# Minibinder mutations at the surface of a PaaI family thioesterase

The target is a PaaI family thioesterase from Pseudonocardiaceae.

Target sequence: MTTTNQHPGEDLPDLERRIPSEYRPLAQEGFLGYLGGIWVRQADGCVDTCLLIAADHLNPNGTVHGGVLLSLLDYTLGATAEAALGQGTGRHPATISLTTHFLAAADRRDLLFGTAQVLRRTRTLSFVEGQVSSGGRPVASASAVFRNPALA

Starting binder sequence: MSETEEERERRERRERRIRARVFAQAKEVIIALARAKGDDEAIYRALIEFEEAADDLEGIERLIDRLLD

Co-folded model of the target and the binder:
């Protein structure tokens, strides 16, 4: 093993070149920054996400930790709910429920892609579903309920 | 403007599936919130209220909002 993950430096530049050009890095403080940051693409009221899998994301078995998949799902579904509410709220929907199924292991040297759609929205709730994929294959799926922020 | 009968039937099937998923999600949230309040009577009452709302999503919204507060 090298000094970091299997291919320190080489893995990161190779993975970044695979990110589609319409994705932009999201400058994120706090938890998403702690995870190494994400790339995002906004389209038609949805927020698509991308995370580069690094060594710090792996469980002892060498596959992507379920908590990483959950974190990407929570952000992707929540950001999509926020985008659907329209611009200018300034406040993020709060997660009430996130139910996830883990469908397949994710490759340790690959990209994770998150997508979501709002199924229904009421004044105070957003019902959202989505998934995370790697290598064109779904690796986790989720259904979520968010509490919409109150209007100012 | 009119859609074909086939297009209408497909759209209605999709809408029924979406509604079923939304209501299943809501029911699970209601059960979890009621259980967190700490007794079986809260769960029972919440489920009766959910059933009485039937397919009224705004009624379900009001129930969830009360349980969150």
């Amino acid at each position: 093993m090298t000094t970091t993950n299997q291919h320190p430096g080489e893995d990161l530049p190779d993975l970044e070149r695979r990110i589609p050009s319409e994705y932009r890095p999201l400058a994120q403080e706090g938890f998403l920054g702690y995870l190494g940051g994400i790339w995002v693409r906004q389209a038609d009221g949805c927020v698509d996400t991308c995370l580069l899998i690094a060594a710090d994301h792996l469980n002892p078995n060498g596959t992507v930790h379920g908590g990483v998949l959950l974190s990407l799902l929570d952000y992707t579904l929540g950001a999509t709910a926020e985008a659907a509410l329209g611009q200018g709220t300034g406040r993020h929907p709060a997660t009430i429920s996130l139910t996830t199924h883990f469908l397949a292991a994710a490759d340790r040297r690959d990209l994770l892609f998150g997508t979501a759609q709002v199924l229904r929205r009421t004044r105070t709730l957003s019902f959202v579903e989505g998934q995370v994929s790697s290598g064109g294959r779904p690796v986790a799926s989720a259904s979520a309920v968010f509490r919409n922020p109150a209007l100012a | 403007m009119s859609e074909t009968e086939e297009e209408r039937e497909r759209r209605e099937r999709r809408e029924r599936r979406i509604r079923a998923r939304v209501f299943a999600q809501a029911k699970e949230v209601i059960i979890a919130l009621a259980r967190a309040k700490g007794d079986d009577e809260a769960i029972y009452r919440a489920l009766i209220e959910f059933e009485e709302a039937a397919d009224d999503l705004e009624g379900i919204e009001r129930l969830i909002d009360r349980l969150l507060d």

All structures and binding outcomes here are predictions, with no experimental measurements behind them.

## Helices 1 and 3 against the target's strands and loop

The first variant combines binder mutations Ile18→Tyr and Glu61→Tyr. In helix 1, Ile18 rests on target Leu119; in helix 3, Glu61 hydrogen-bonds to the target's Thr122–Thr124 loop. The pair is predicted to impair binding severely, and the starting design remains the parent sequence. No reliable bound arrangement emerges, so contacts cannot explain the result.

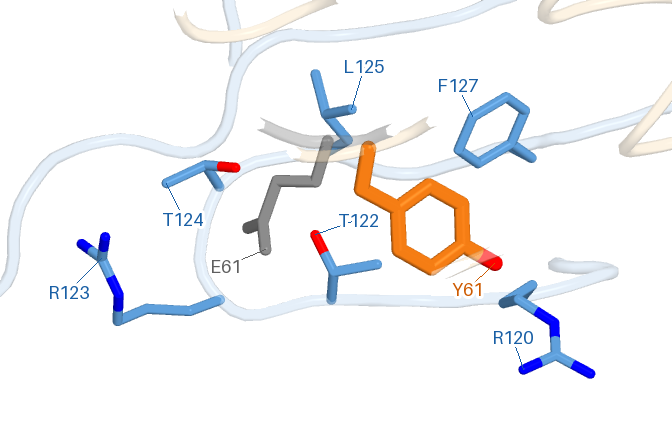
Glu61→Tyr beside target Thr122, Arg123 and Thr124, with the old side chain gray, the new one orange and target residues blue. Only one of the repeated predictions is pictured each time, with dashes for its possible hydrogen bonds; the text goes by what most predictions agree on, which may be fewer bonds.

Ala42→Leu alters a helix 2 position with no stable target contact, while Asp65→Asn replaces a helix 3 residue that hydrogen-bonds to target Thr124 and forms a salt bridge with target Arg147. Together they are predicted to improve binding, and both enter the parent sequence. Asn65 hydrogen-bonds to the same partners, and Leu42 remains unengaged. A neutral amide may satisfy this site at a lower cost of shedding water, although neither mutation is tested alone.

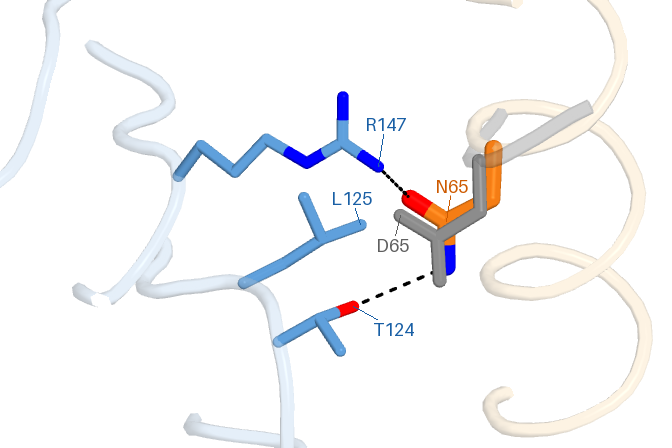
Asp65→Asn with target Thr124, Leu125 and Arg147.

The next variant carries Arg21→Lys, Leu57→Tyr, Ile64→Val and Leu68→Trp. Arg21 pairs with target Glu129, Leu57 lies against target Arg120, Thr122 and Phe127, and Ile64 and Leu68 touch target Leu125 and Arg147, respectively. The set is predicted to impair binding greatly and is discarded. Lys21, Val64 and Trp68 preserve or extend their contacts, but Tyr57 retains only target Arg120. Its ring may fit poorly where leucine sat, though the other mutations could contribute.

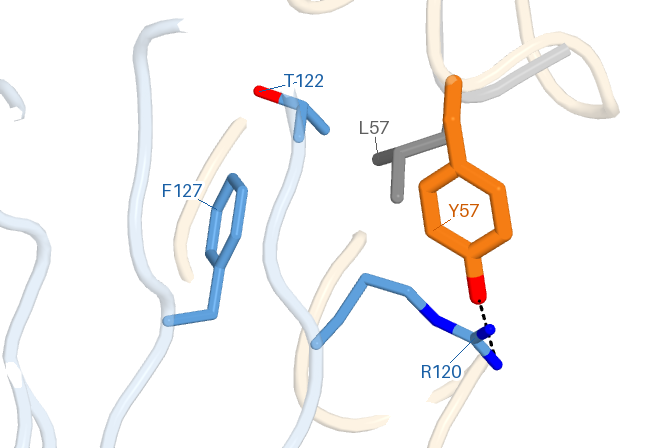
Leu57→Tyr with target Arg120, Thr122 and Phe127.

## Helix 1 across the strands

Ile18→Asn, Arg21→Lys, Gln25→Phe and Leu68→Phe come together. Ile18, Arg21 and Leu68 meet target Leu119, Glu129 and Arg147, respectively, and Gln25 hydrogen-bonds to the backbone of target Ser143 and Ala144. A large impairment of binding is predicted, leaving the parent sequence unchanged. Phe25 trades those bonds for contact with target Phe127, Phe68 shifts to target Ile96, and Lys21 keeps the salt bridge. Placing polar Asn18 against hydrophobic target Leu119 is one plausible cost among several.

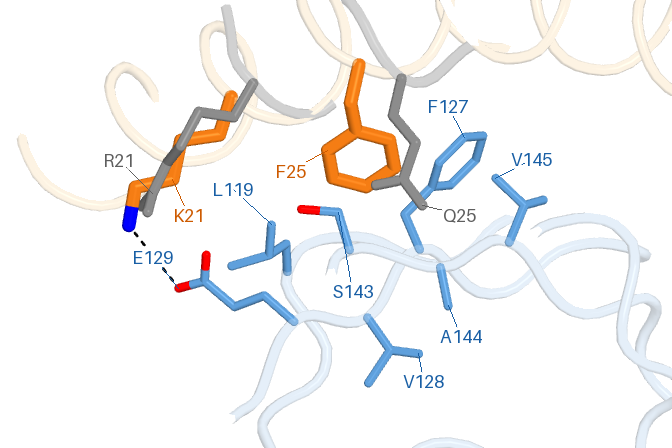
Gln25→Phe and Arg21→Lys with target Leu119, Phe127, Glu129 and Ser143–Val145.

Ile18→Pro alone changes the residue resting on target Leu119. It is predicted to impair binding sharply and is dropped. Pro18 only grazes target Arg120. The lost hydrophobic contact probably matters, and proline, which lacks a backbone amide hydrogen, may also distort helix 1.

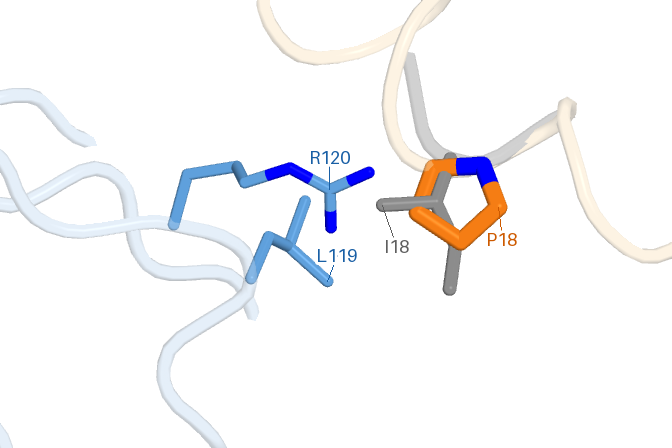
Ile18→Pro with target Leu119 and Arg120.

Ala26→Phe enlarges a side chain that sits against target Phe127. This mutation is predicted to impair binding greatly and is not retained. Phe26 contacts target Val145 instead, while binder Val22 loses target Leu119 and binder Leu57 loses target Arg120 and Phe127. Despite new polar contacts elsewhere, the ring appears to wedge apart a closely fitted interface.

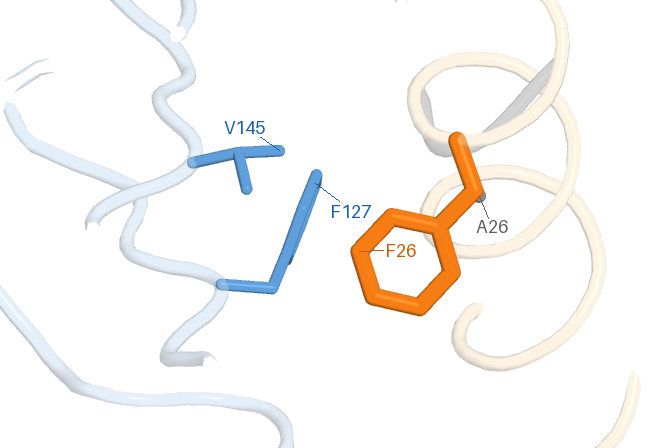
Ala26→Phe with target Phe127 and Val145.

Another variant joins Glu15→Met, Ala26→Leu, Glu61→Lys and Leu68→Pro. In the parent sequence, Glu15 forms a salt bridge with target Arg120, Ala26 meets target Phe127, Glu61 bonds to the target loop, and Leu68 touches target Arg147. Predicted to impair binding severely, the combination is set aside. The binder cannot be placed with confidence, so crowding at 26, charge reversal at 61 and helix disruption at 68 remain conjectures.

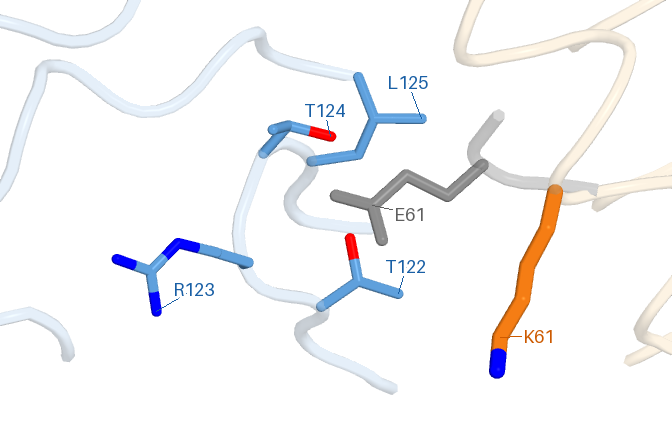
Glu61→Lys with target Thr122–Leu125.

Gln25→Met replaces the amide that bonds to the backbone of target Ser143 and Ala144 and lies against target Val145. It is predicted to improve binding and joins the parent sequence. Met25 gives up the hydrogen bonds but still touches these residues and also reaches target Phe127. A flexible hydrophobic chain apparently suits this strand surface. Phe25 reached the same residues earlier, but accompanying mutations obscure its own effect.

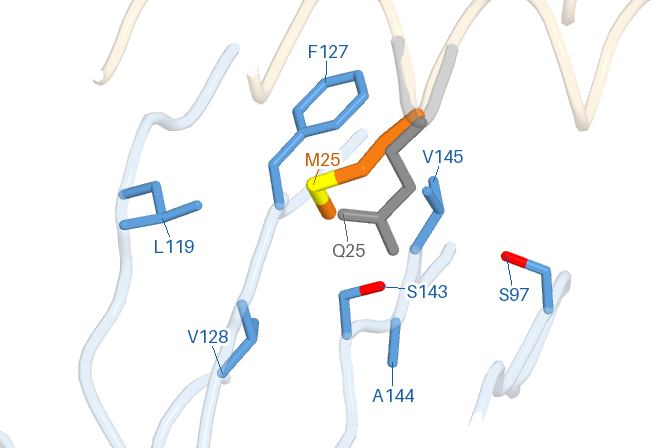
Gln25→Met with target Phe127, Ser143, Ala144 and Val145.

## The target loop and neighboring Arg120

Ala26→Ile and Glu61→Trp add bulk at the binder positions facing target Phe127 and the target's threonine-containing loop, respectively. They are predicted to impair binding greatly, and neither is kept. There is no dependable complex to inspect, although the outcome agrees with the other variants that enlarge either position.

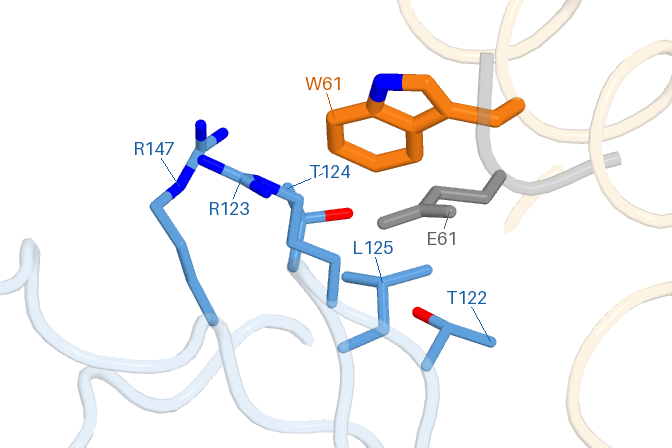
Glu61→Trp with target Thr122–Leu125 and Arg147.

Ile18→Thr, Val22→Ile, Glu28→Gln and Glu61→Pro follow. Ile18 and Val22 both contact target Leu119 and Arg120, with Val22 also reaching target Phe127; Glu28 brushes target Thr99, and Glu61 bonds to the loop. This variant is predicted to impair binding strongly, so the parent sequence stands. Ile22 keeps its partners, but Thr18 loses target Arg120, Gln28 makes no lasting contact, and binder Leu57 parts from target Thr122 and Phe127. Pro61 touches the loop without hydrogen bonding, which is probably part of the penalty.

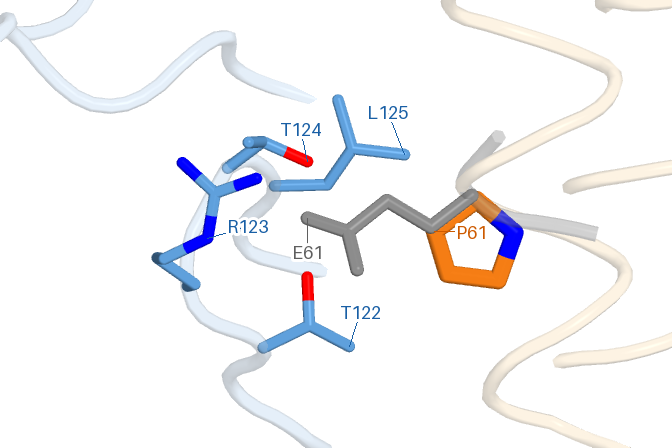
Glu61→Pro with target Thr122–Leu125.

A further variant introduces Arg19→Thr, Glu28→Arg, Ile48→Lys and Glu61→Asp. Arg19 in helix 1 and Ile48 in helix 2 lack persistent target contacts, Glu28 skims target Thr99, and Glu61 bonds to target Thr122 and Thr124. The set is predicted to improve binding, and all four mutations are carried forward. Thr19 hydrogen-bonds to target Arg120 and Arg28 to target Ser143, while Asp61 preserves the loop bonds and Lys48 stays unengaged. Binder Glu15 and Leu57 also regain target Arg120. Fuller engagement of that arginine may help, but no single mutation can be credited.

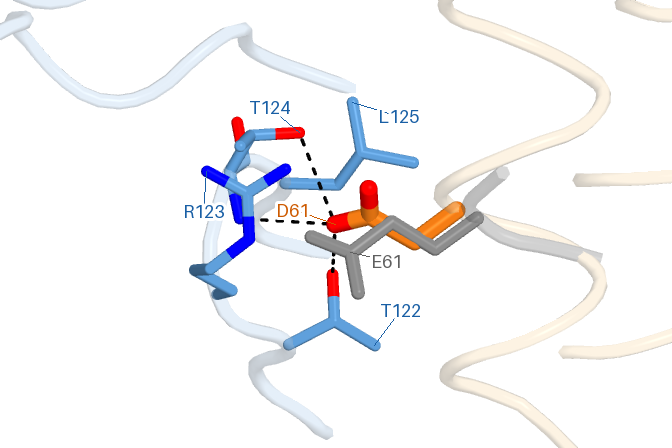
Glu61→Asp with target Thr122–Leu125.

Leu57→Ala trims the helix 3 side chain that spans target Arg120, Thr122 and Phe127. It is predicted to impair binding, and leucine stays. Ala57 scarcely reaches target Arg120 and Thr122, and binder Glu15 and Ile18 each lose an interaction with the arginine. Leucine likely fills this space and helps position the arginine for its other partners.

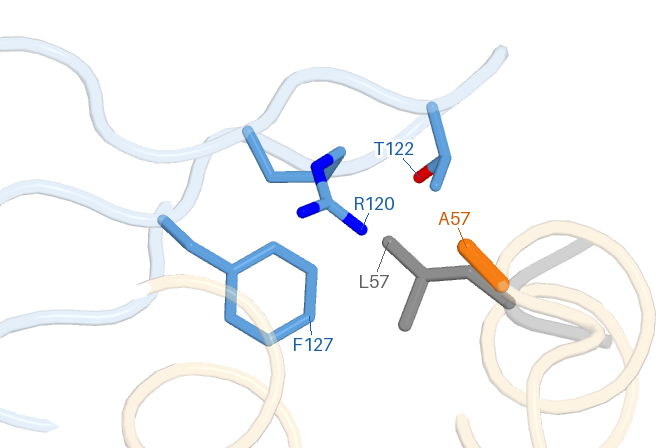
Leu57→Ala with target Arg120, Thr122 and Phe127.

## The periphery and the central hydrophobic patch

Ser2→Pro and Asp39→Gly affect binder loop residues that make no sustained contact with the target. Binding is predicted to be essentially unchanged, and the parent sequence is retained. Neither new residue engages the target, which probably explains the tolerance.

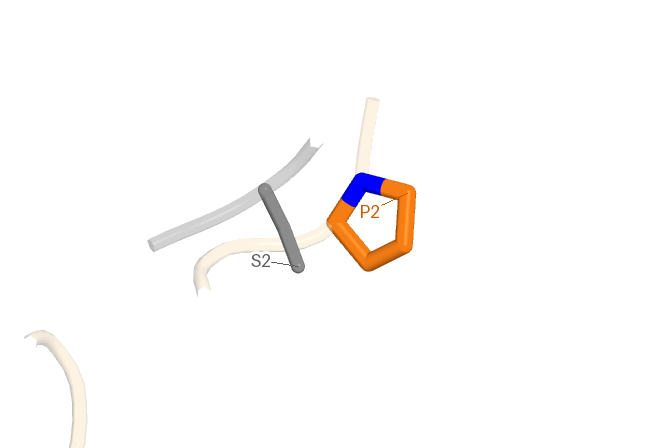
Ser2→Pro, with no target residue near enough to draw.

Met25→Asn, Val29→Ala, Leu57→Pro and Leu68→Phe are made together. Met25 covers target Phe127 and Ser143–Val145, and Val29 covers target Ile96 and Val145; Leu57 spans target Arg120, Thr122 and Phe127, and Leu68 meets target Arg147. The combination is predicted to impair binding severely and is rejected. Asn25 bonds to the backbone of target Ala144 and Phe68 adds target Ile96, but Ala29 and Pro57 make only glancing contact. Loss of hydrophobic packing, perhaps with proline strain in helix 3, is the likely cause.

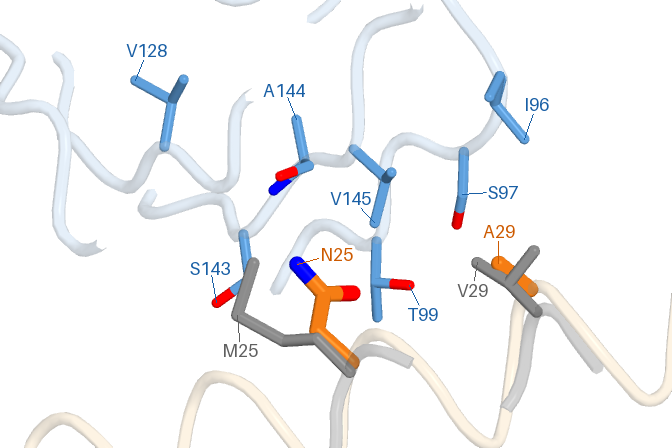
Met25→Asn and Val29→Ala with target Ile96, Ser97 and Ser143–Val145.

Glu15→Asp shortens a helix 1 residue that holds target Arg120 through a salt bridge and a backbone hydrogen bond. Predicted binding stays about the same, and the mutation is not adopted. Asp15 keeps both interactions, suggesting that either acidic side chain serves here.

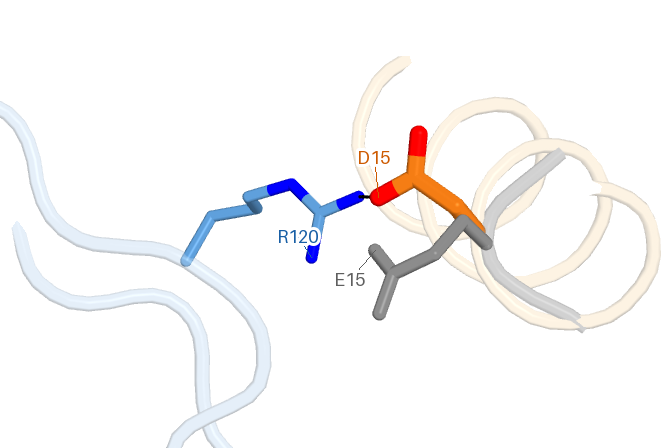
Glu15→Asp with target Arg120.

Arg14→Glu reverses the charge of a helix 1 residue without a regular target partner. No appreciable change in binding is predicted, and arginine is kept. Glu14 also finds no partner. Binder Glu15 loses its backbone hydrogen bond to target Arg120, apparently at little cost.

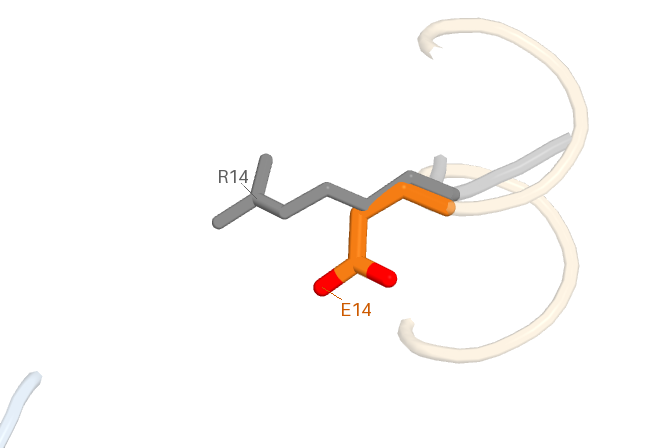
Arg14→Glu, with no target residue near enough to draw.

Glu5→Pro falls early in helix 1, where the glutamate has no consistent target contact. It is predicted to leave binding much as it was, and the parent sequence stands. Pro5 likewise stays off the target, and proline is probably easier to accommodate near the start of a helix than within it.

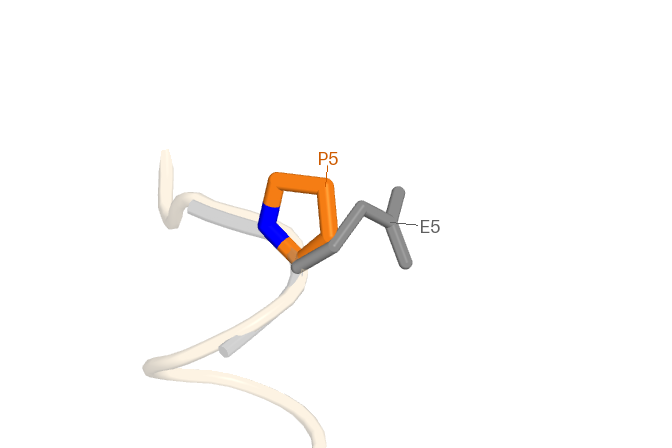
Glu5→Pro, with no target residue near enough to draw.

## The interface as a whole

The best design carries Arg19→Thr, Gln25→Met, Glu28→Arg, Ala42→Leu, Ile48→Lys, Glu61→Asp and Asp65→Asn. Its modelled interface is confident, and it is predicted to bind far better than the starting design.

Final binder sequence: MSETEEERERRERRERRITARVFAMAKRVIIALARAKGDDELIYRALKEFEEAADDLEGIDRLINRLLD

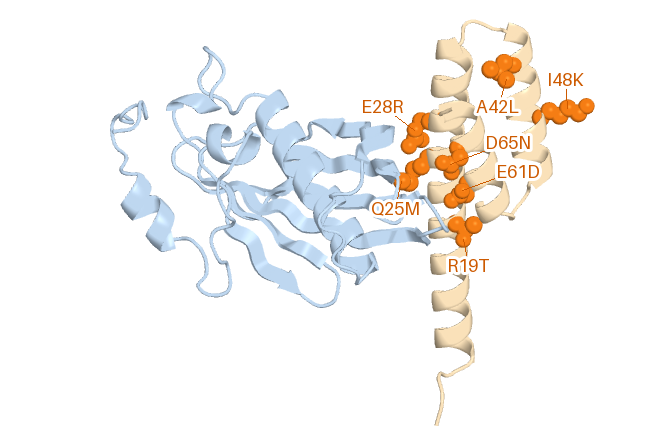
The final complex, with the target pale blue, the binder pale orange and side chains that differ from the start as orange spheres.

The predictions favor a closely fitted, nonaromatic hydrophobic face over target Ile96, Leu119, Leu125, Phe127 and Val145. The binder supplies it through Ile18, Val22, Met25, Ala26, Val29, Leu57 and Ile64. Single mutations give the clearest support for methionine over glutamine at 25, small alanine over phenylalanine at 26, and leucine over alanine at 57.

Around this face, the predictions favor polar partners, although the evidence comes mostly from combined mutations. An acidic residue at 61 bonds to target Thr122 and Thr124, and Asn65 links target Thr124 and Arg147. Thr19 and either acid at 15 engage target Arg120, while Arg21 and Arg28 reach target Glu129 and Ser143.

The predictions disfavor bulk at 26, trimming the hydrophobic contacts, and proline within the contacting stretches of helix. Every variant with a nonacidic residue at 61 also fares much worse, always alongside other mutations. The changes tried at peripheral positions 2, 5, 14 and 39 are tolerated but bring no predicted gain.